# Reading a nanobody interface on a YceI-like protein

The target is the lipid/polyisoprenoid-binding YceI-like domain-containing protein from Psychroflexus.

Target sequence: MLSAFSKLAYRTINLEIKDKSKISIKGTSNVNSFECFYENHIELKNKRIELLANNNNFKLVNAMLHLKANAFDCGGKRINSDFKNLLKTEQFPQINIKVKSITQQQNTYFANVDVEIAGQTKAYQFKVLSPDQFHYTSDLIINISDFELESPKKLMGLIKVDELIDINFDLFVSLN

Starting nanobody, numbered sequentially rather than by an antibody scheme: EVQLVESGGGLVQAGGSLRLSCVASGIPVALSVLAWYRQPPGNERDWVATIGLLSTKYADSVKGRFTVSRDNAKNTLYLQMNSLEPEDTATYYCWDKLDKIWGQGTLVTVSS

Co-folded model of the target and the binder:
Amino acid sequence: MLSAFSKLAYRTINLEIKDKSKISIKGTSNVNSFECFYENHIELKNKRIELLANNNNFKLVNAMLHLKANAFDCGGKRINSDFKNLLKTEQFPQINIKVKSITQQQNTYFANVDVEIAGQTKAYQFKVLSPDQFHYTSDLIINISDFELESPKKLMGLIKVDELIDINFDLFVSLN
Amino acid sequence: EVQLVESGGGLVQAGGSLRLSCVASGIPVALSVLAWYRQPPGNERDWVATIGLLSTKYADSVKGRFTVSRDNAKNTLYLQMNSLEPEDTATYYCWDKLDKIWGQGTLVTVSS
Repeated sequence: MLSAFSKLAYRTINLEIKDKSKISIKGTSNVNSFECFYENHIELKNKRIELLANNNNFKLVNAMLHLKANAFDCGGKRINSDFKNLLKTEQFPQINIKVKSITQQQNTYFANVDVEIAGQTKAYQFKVLSPDQFHYTSDLIINISDFELESPKKLMGLIKVDELIDINFDLFVSLN
Repeated sequence: EVQLVESGGGLVQAGGSLRLSCVASGIPVALSVLAWYRQPPGNERDWVATIGLLSTKYADSVKGRFTVSRDNAKNTLYLQMNSLEPEDTATYYCWDKLDKIWGQGTLVTVSS
């Protein structure tokens, strides 16, 4: 009998997201594309993260990003206002991203997360790349209708925003 | 207490192969960022390879010849060295980046 049954690999770390990290939300319309950048420091709710390893799975406990929904800048006053109205930021001021696990399938790593936007929570799985130690990148494609949100059909006239949006993560971290 | 103990060094002829081991205690290698360094006689320590949580990286001088891996059940880091050259002669060290701990080293001598 393998003695590995007696315990899982376990470690507690202090995780910080460095200031050069970026989160953006990209969207398209029938006429152009836009990109909104998160302008605040990216912080975890708790710096103290518990990591567990079980075969090809890394489970994370307490790994949650709290993003201020009104801290995204889309490059213009009107589009920023439209973005805030779309996400209902006055009623739901936070976007929460809980990282539950990272799993390996063949040669590819996937993050398993719960995303909360505008009071709705949905689970997603998406590819994670690590170009260098402590540097992680990913793109998460979401449909805004998953969060009971509608594409803007506003004063921009005939412009219709695609329901699919891309949340890009470019994270540099320190572990202590 | 975190401790790293290297073994597997020895005398090998050029073109040969050797596998080094680094047995860890006090940390799980599965959740560590570990590296191999080497110190040629009379020289400074040079980086060889790093195995992180989601990535592995090699120095250009060893790429394609050396492979780093780990065995989580044995809590051991490995360095498989193939196509050895006399220039690979060095004391090889295991390093834990998160805890800043060095092993004691194991000597590899590659003869022509």

All structures and binding changes described here are computer predictions, not laboratory measurements.

## CDR1 and its hydrophobic patch

The first variant carries A30T in the binder's CDR1, and the predicted verdict is a roughly equivalent binder. Alanine only grazes target A9, A53 and F58, and threonine does the same. The position seems to have room for a slightly larger, more polar side chain without making use of it. The starting design remains the best design so far.

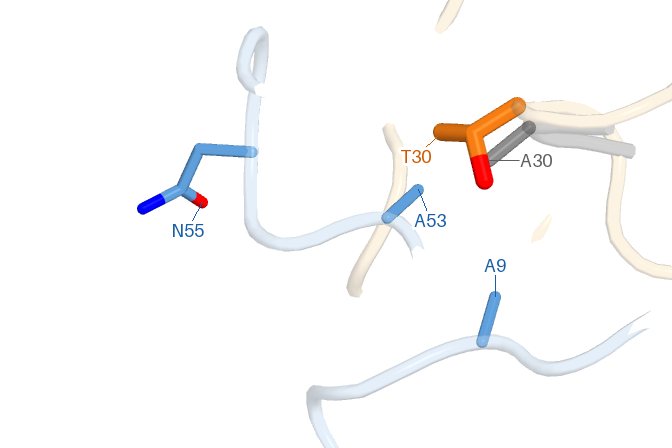
A30T, with the old side chain in gray, the new one in orange, and target A9, A53 and N55 in blue. These views use one predicted model apiece and draw its polar contacts as dashes; a bond that most other predictions lack is treated as absent in the text.

The short version for L31R/L54I: binding is predicted to be far worse. Binder L31 nestles among target A9, Y10, R11, L51, L52, A53 and F58, with a backbone hydrogen bond to R11. In CDR2, binder L54 rests against target F58, I102, Y109 and Y136. The variant cannot be placed reliably on the target. Burying a charged arginine in the largely hydrophobic site of L31 is a plausible cause, though this pair alone cannot separate the mutations.

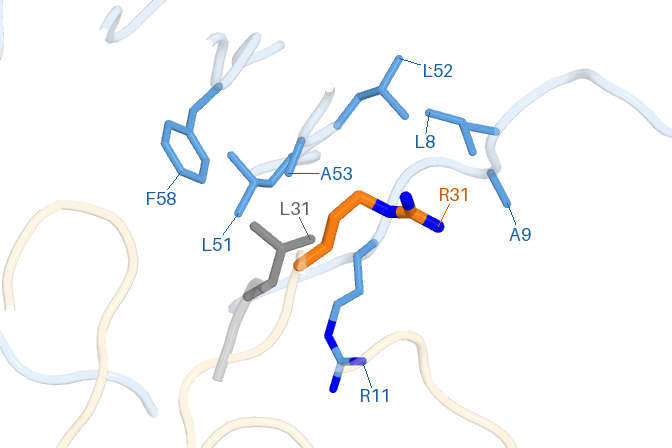
L31R among target L8, A9, R11, L51, L52, A53 and F58.

## CDR2 between the target's strands and loop

In silico, G52D should lower affinity for the target. Binder G52 makes only glancing contact with target Q133, and with aspartate there the binding geometry becomes uncertain. So faint a contact does not explain the loss. Glycine may matter because it takes up little room, or because it allows backbone angles that other residues resist.

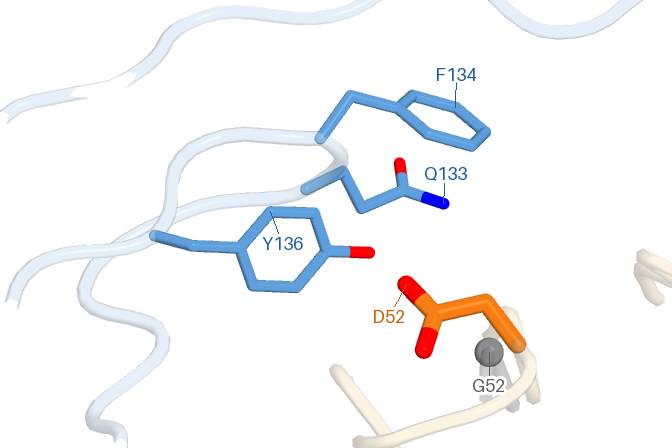
G52D beside target Q133, F134 and Y136.

With L54I alone in place, the target is predicted to be engaged about as well as by the best design so far. Isoleucine keeps target F58, Y109 and Y136 but loses I102. Elsewhere, binder K57 gains a hydrogen bond to the backbone of target S130, while binder P28 loses its packing against target A9. The mutation is not kept, but its neutrality points to L31R as the likely problem in the earlier pair.

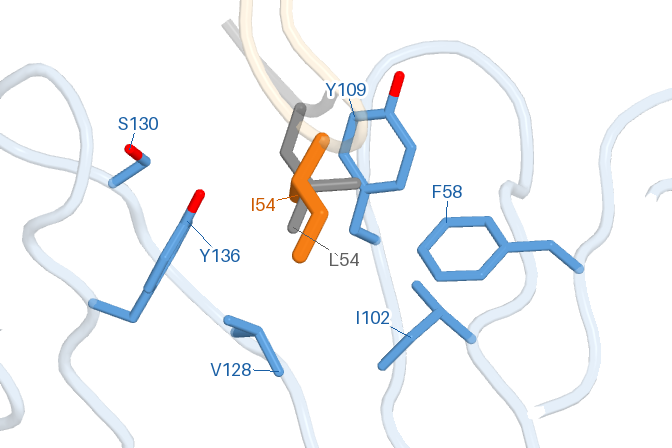
L54I with target F58, I102, Y109, V128, S130 and Y136.

For the G52I/L54I variant, the computed verdict is a greatly impaired binder. No dependable pose emerges, so there are no new contacts to read. Since L54I alone changes little, suspicion falls on G52I, which puts a bulky, branched side chain where glycine sits close to target Q133.

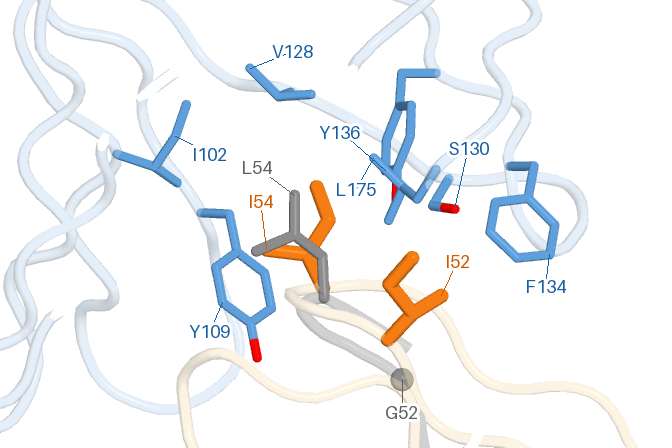
G52I/L54I with target I102, Y109, V128, S130, F134, Y136 and L175.

In short, G52R is expected to bind far worse. Glycine's light touch on target Q133 again gives way to an uncertain complex. Acidic, hydrophobic and basic replacements have now all fared poorly, which suggests a constraint of space or backbone shape more than of charge.

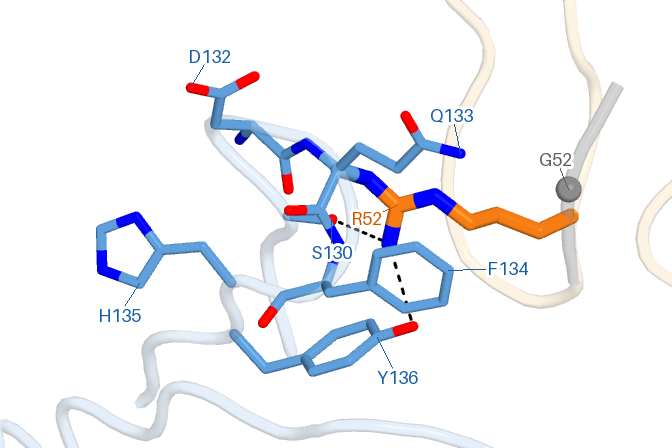
G52R near target S130, D132, Q133, F134, H135 and Y136.

## Contacts across the three CDRs

In silico, L31W/S55D should lower affinity sharply. In the starting design, binder L31 fills its hydrophobic site and binder S55 hydrogen bonds to target Q133, whereas the variant has no trustworthy placement. Tryptophan may be too large for a site that suits leucine, and aspartate may be repelled by target D132. Either mutation could be responsible.

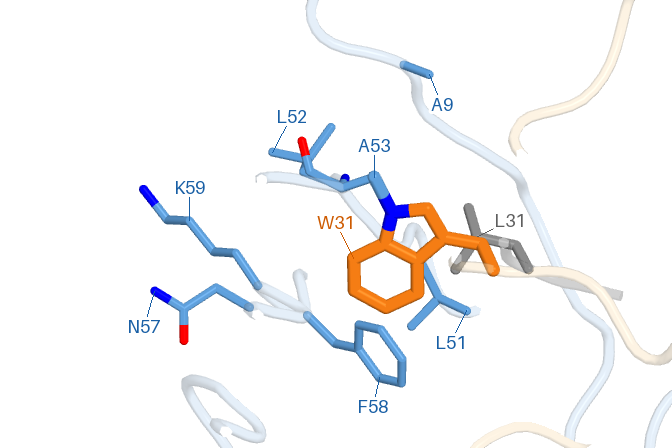
L31W among target A9, L51, L52, A53, N57, F58 and K59.

With P28S/L54S in place, modelled engagement is far worse than for the best design so far. Binder P28 originally lies against target A9, and binder L54 against the aromatic-rich patch around target Y109. The variant's pose is unresolved. Small, polar serines would cover these surfaces poorly, and losing proline may also loosen CDR1, but the effects cannot be told apart.

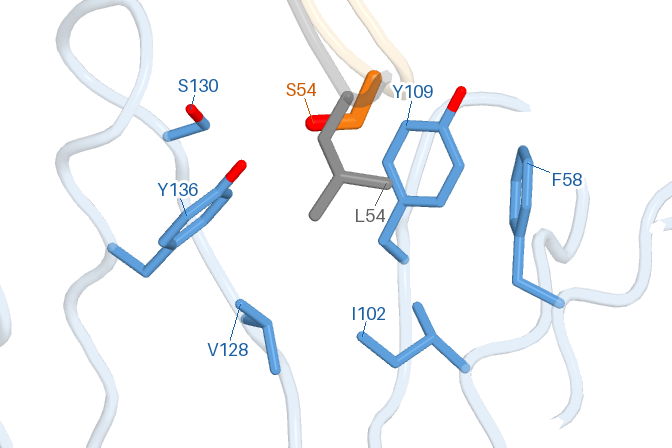
L54S, laid onto the earlier design's pose, with target F58, I102, Y109, V128, S130 and Y136.

Next is I27K/D99G, and the predicted verdict is a severely impaired binder. Both binder positions lie near target R11: I27 in CDR1 brushes it, and D99 in CDR3 forms a salt bridge with it. The variant cannot be positioned with confidence. The pair removes a negative partner for the arginine and adds a positive charge nearby, so unfavorable electrostatics is a reasonable inference.

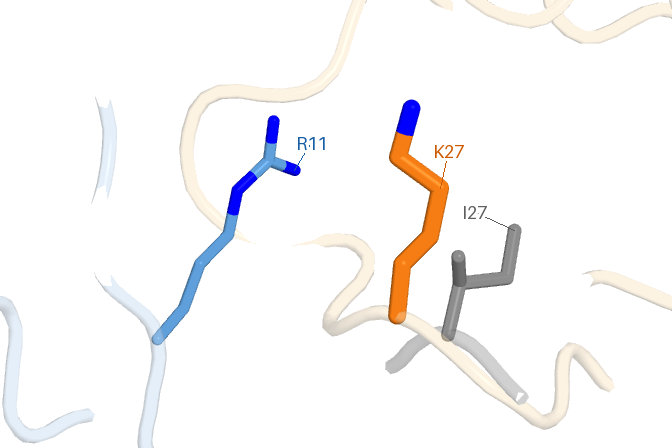
I27K beside target R11.

The short version for S32N/G52K: much weaker predicted binding. Binder S32 hydrogen bonds to target R11 in the starting design, and the variant's geometry is too uncertain to show whether asparagine could do likewise. The result fits the other replacements of binder G52, although S32N may contribute. The starting design is still the best design so far.

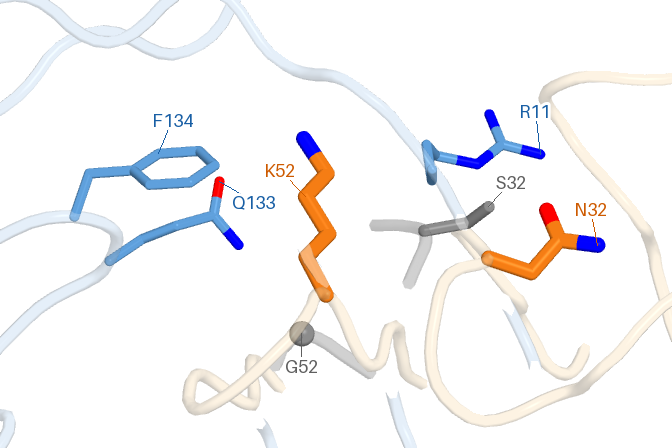
S32N/G52K with target R11, Q133 and F134.

## The target loop from S130 to F134

In silico, S55N/K97E should raise affinity greatly. Where binder S55 hydrogen bonds only to target Q133, N55 keeps that bond, adds others to the backbone of target S130 and D132, and both packs against S130 and bonds to its side chain. Asparagine's amide reaches farther than serine's hydroxyl and offers separate donor and acceptor groups, which suits an exposed loop. Binder V33 also gains contact with target Q133.

In CDR3, E97 lies against target F134 just as K97 did. The contacts therefore point toward S55N, but the charge reversal may also matter, and neither mutation is tested alone. Both are carried forward in the new best design so far.

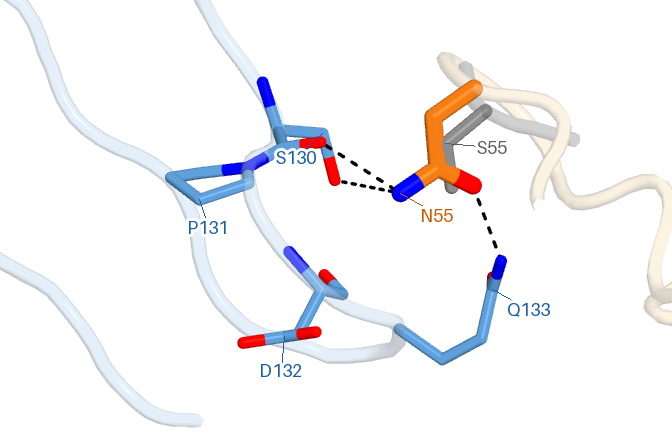
S55N beside target S130, P131, D132 and Q133.

With G52D added to this design, the target is predicted to be engaged far less well. Aspartate only skims target Q133, F134 and Y136, while binder V33 and T50 lose their packing against Q133 and binder N55 loses its hydrogen bond to it. The added side chain appears to disturb its neighbors' contacts while offering little of its own, and G52 stays.

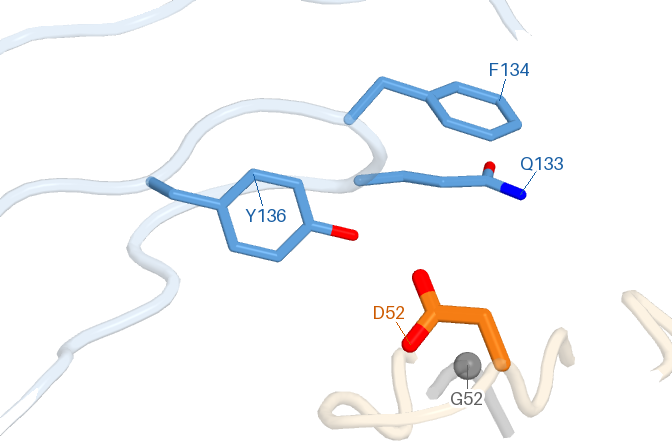
G52D with target Q133, F134 and Y136.

For L54I/N55S, the computed verdict is an impaired binder. Isoleucine keeps target Y109 and Y136 but trades F58 and I102 for V128 and S130. Serine gives up the asparagine's hydrogen bonds and only brushes target S130 and Q133. Because L54I was about neutral in the starting design, the lost network is the likelier cause. Neither mutation is kept.

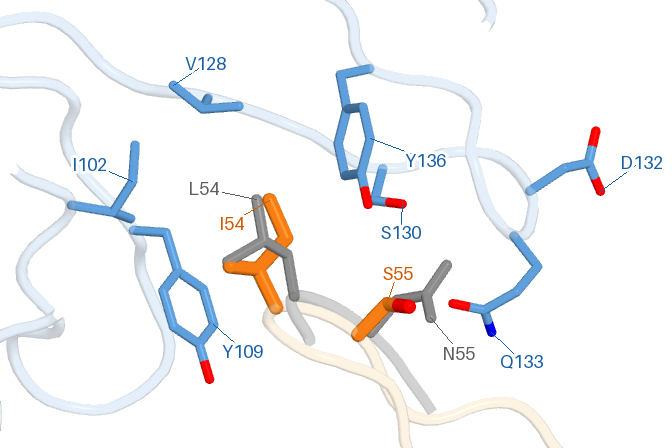
L54I/N55S with target I102, Y109, V128, S130, D132, Q133 and Y136.

## CDR2 from position 52 to 55

In brief, L53F is predicted to bind better. Binder L53 sits at the fringe of target F58, Y109, Y136 and L175 without settling against any of them. Phenylalanine makes firm contact with target L51 and L175, probably because its broad ring covers hydrophobic surface that leucine cannot quite reach. L53F joins S55N/K97E in the best design so far.

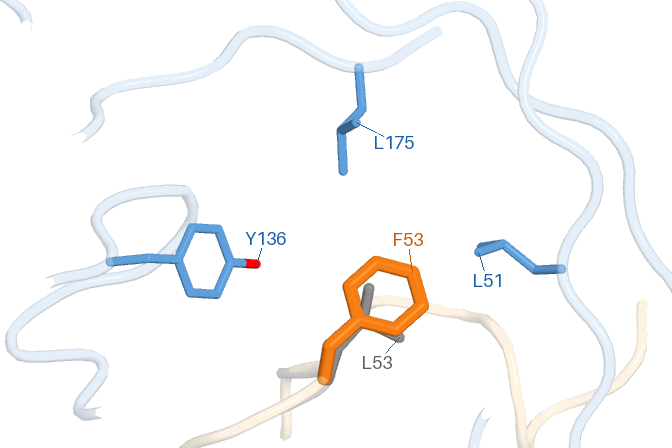
L53F beside target L51, Y136 and L175.

In silico, L54I/N55S on this background should lower affinity. Isoleucine exchanges target I102 for V128 and S130 while retaining Y109 and Y136. This time serine still lies against target S130 and hydrogen bonds to S130 and Q133, but the bonds to the backbone of S130 and D132 are gone. Their loss in both backgrounds suggests that they are part of asparagine's advantage, though L54I accompanies it each time. The variant is set aside.

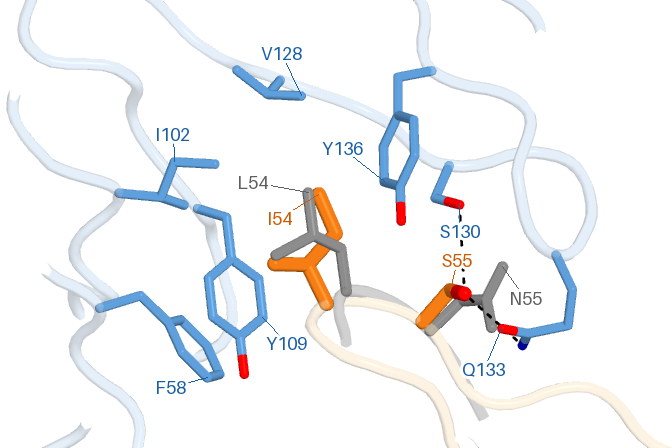
L54I/N55S with target F58, I102, Y109, V128, S130, Q133 and Y136.

With G52D in place next to binder F53, predicted engagement is far worse than for the best design so far. Aspartate makes only marginal contact with target Q133 and F134. Binder L54 shifts from target I102 to S130, and binder N55 and K57 lose their hydrogen bonds to the backbone of target D132 and P131, respectively. Replacing glycine again seems to unsettle the surrounding loop, and the mutation is not kept.

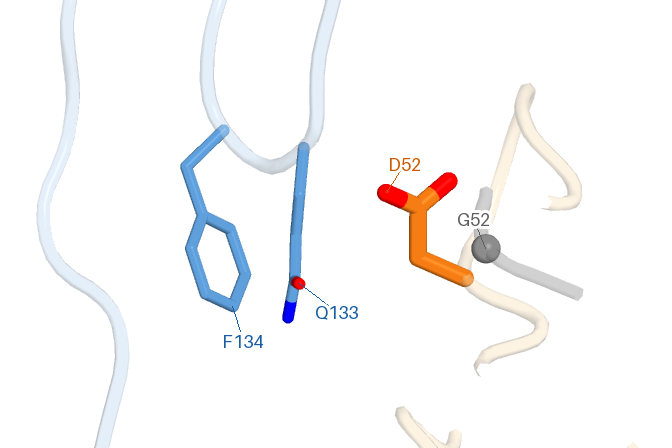
G52D beside target Q133 and F134.

## The whole interface

The best design overall is L53F/S55N/K97E. It is predicted to bind far better than the starting nanobody, and its interface is modelled with confidence.

Final sequence: EVQLVESGGGLVQAGGSLRLSCVASGIPVALSVLAWYRQPPGNERDWVATIGFLNTKYADSVKGRFTVSRDNAKNTLYLQMNSLEPEDTATYYCWDELDKIWGQGTLVTVSS

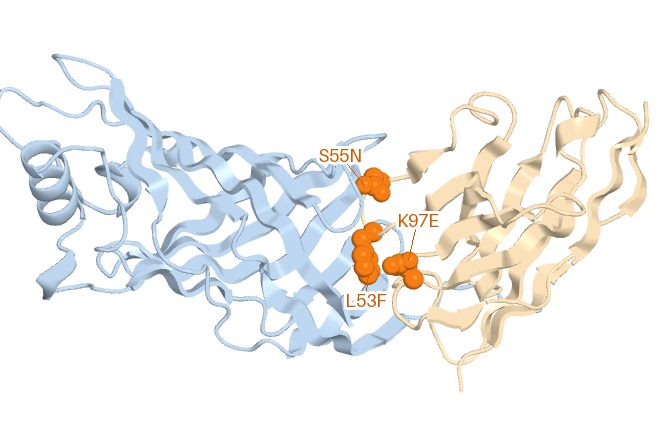
The final complex, with the target in pale blue, the binder in pale orange and the side chains changed by L53F/S55N/K97E as orange spheres.

The predictions favor a binder that covers the target's strands with well-fitted hydrophobic side chains. That means leucine at binder position 31 for the patch around target A9, L51 and F58, phenylalanine at 53 for target L51 and L175, and leucine at 54 for target I102, Y109 and Y136. Isoleucine at 54 is tolerated in the starting design.

Along the target's loop, they favor asparagine at binder position 55, which reaches the backbone of target S130 and D132. It comes paired with glutamate at 97, whose own contribution is unknown. Binder S32 and D99 supply a hydrogen bond and a salt bridge to target R11. Binder V33 and L98 rest against target F134, and binder T50 and K57 also meet the loop, though these positions are never varied.

Above all, the predictions favor keeping glycine at binder position 52, despite how little it touches the target. On the less direct evidence of paired mutations, they also favor avoiding charged or very bulky residues at 31, small polar ones at 28 and 54, aspartate at 55, and a more positive binder surface near target R11.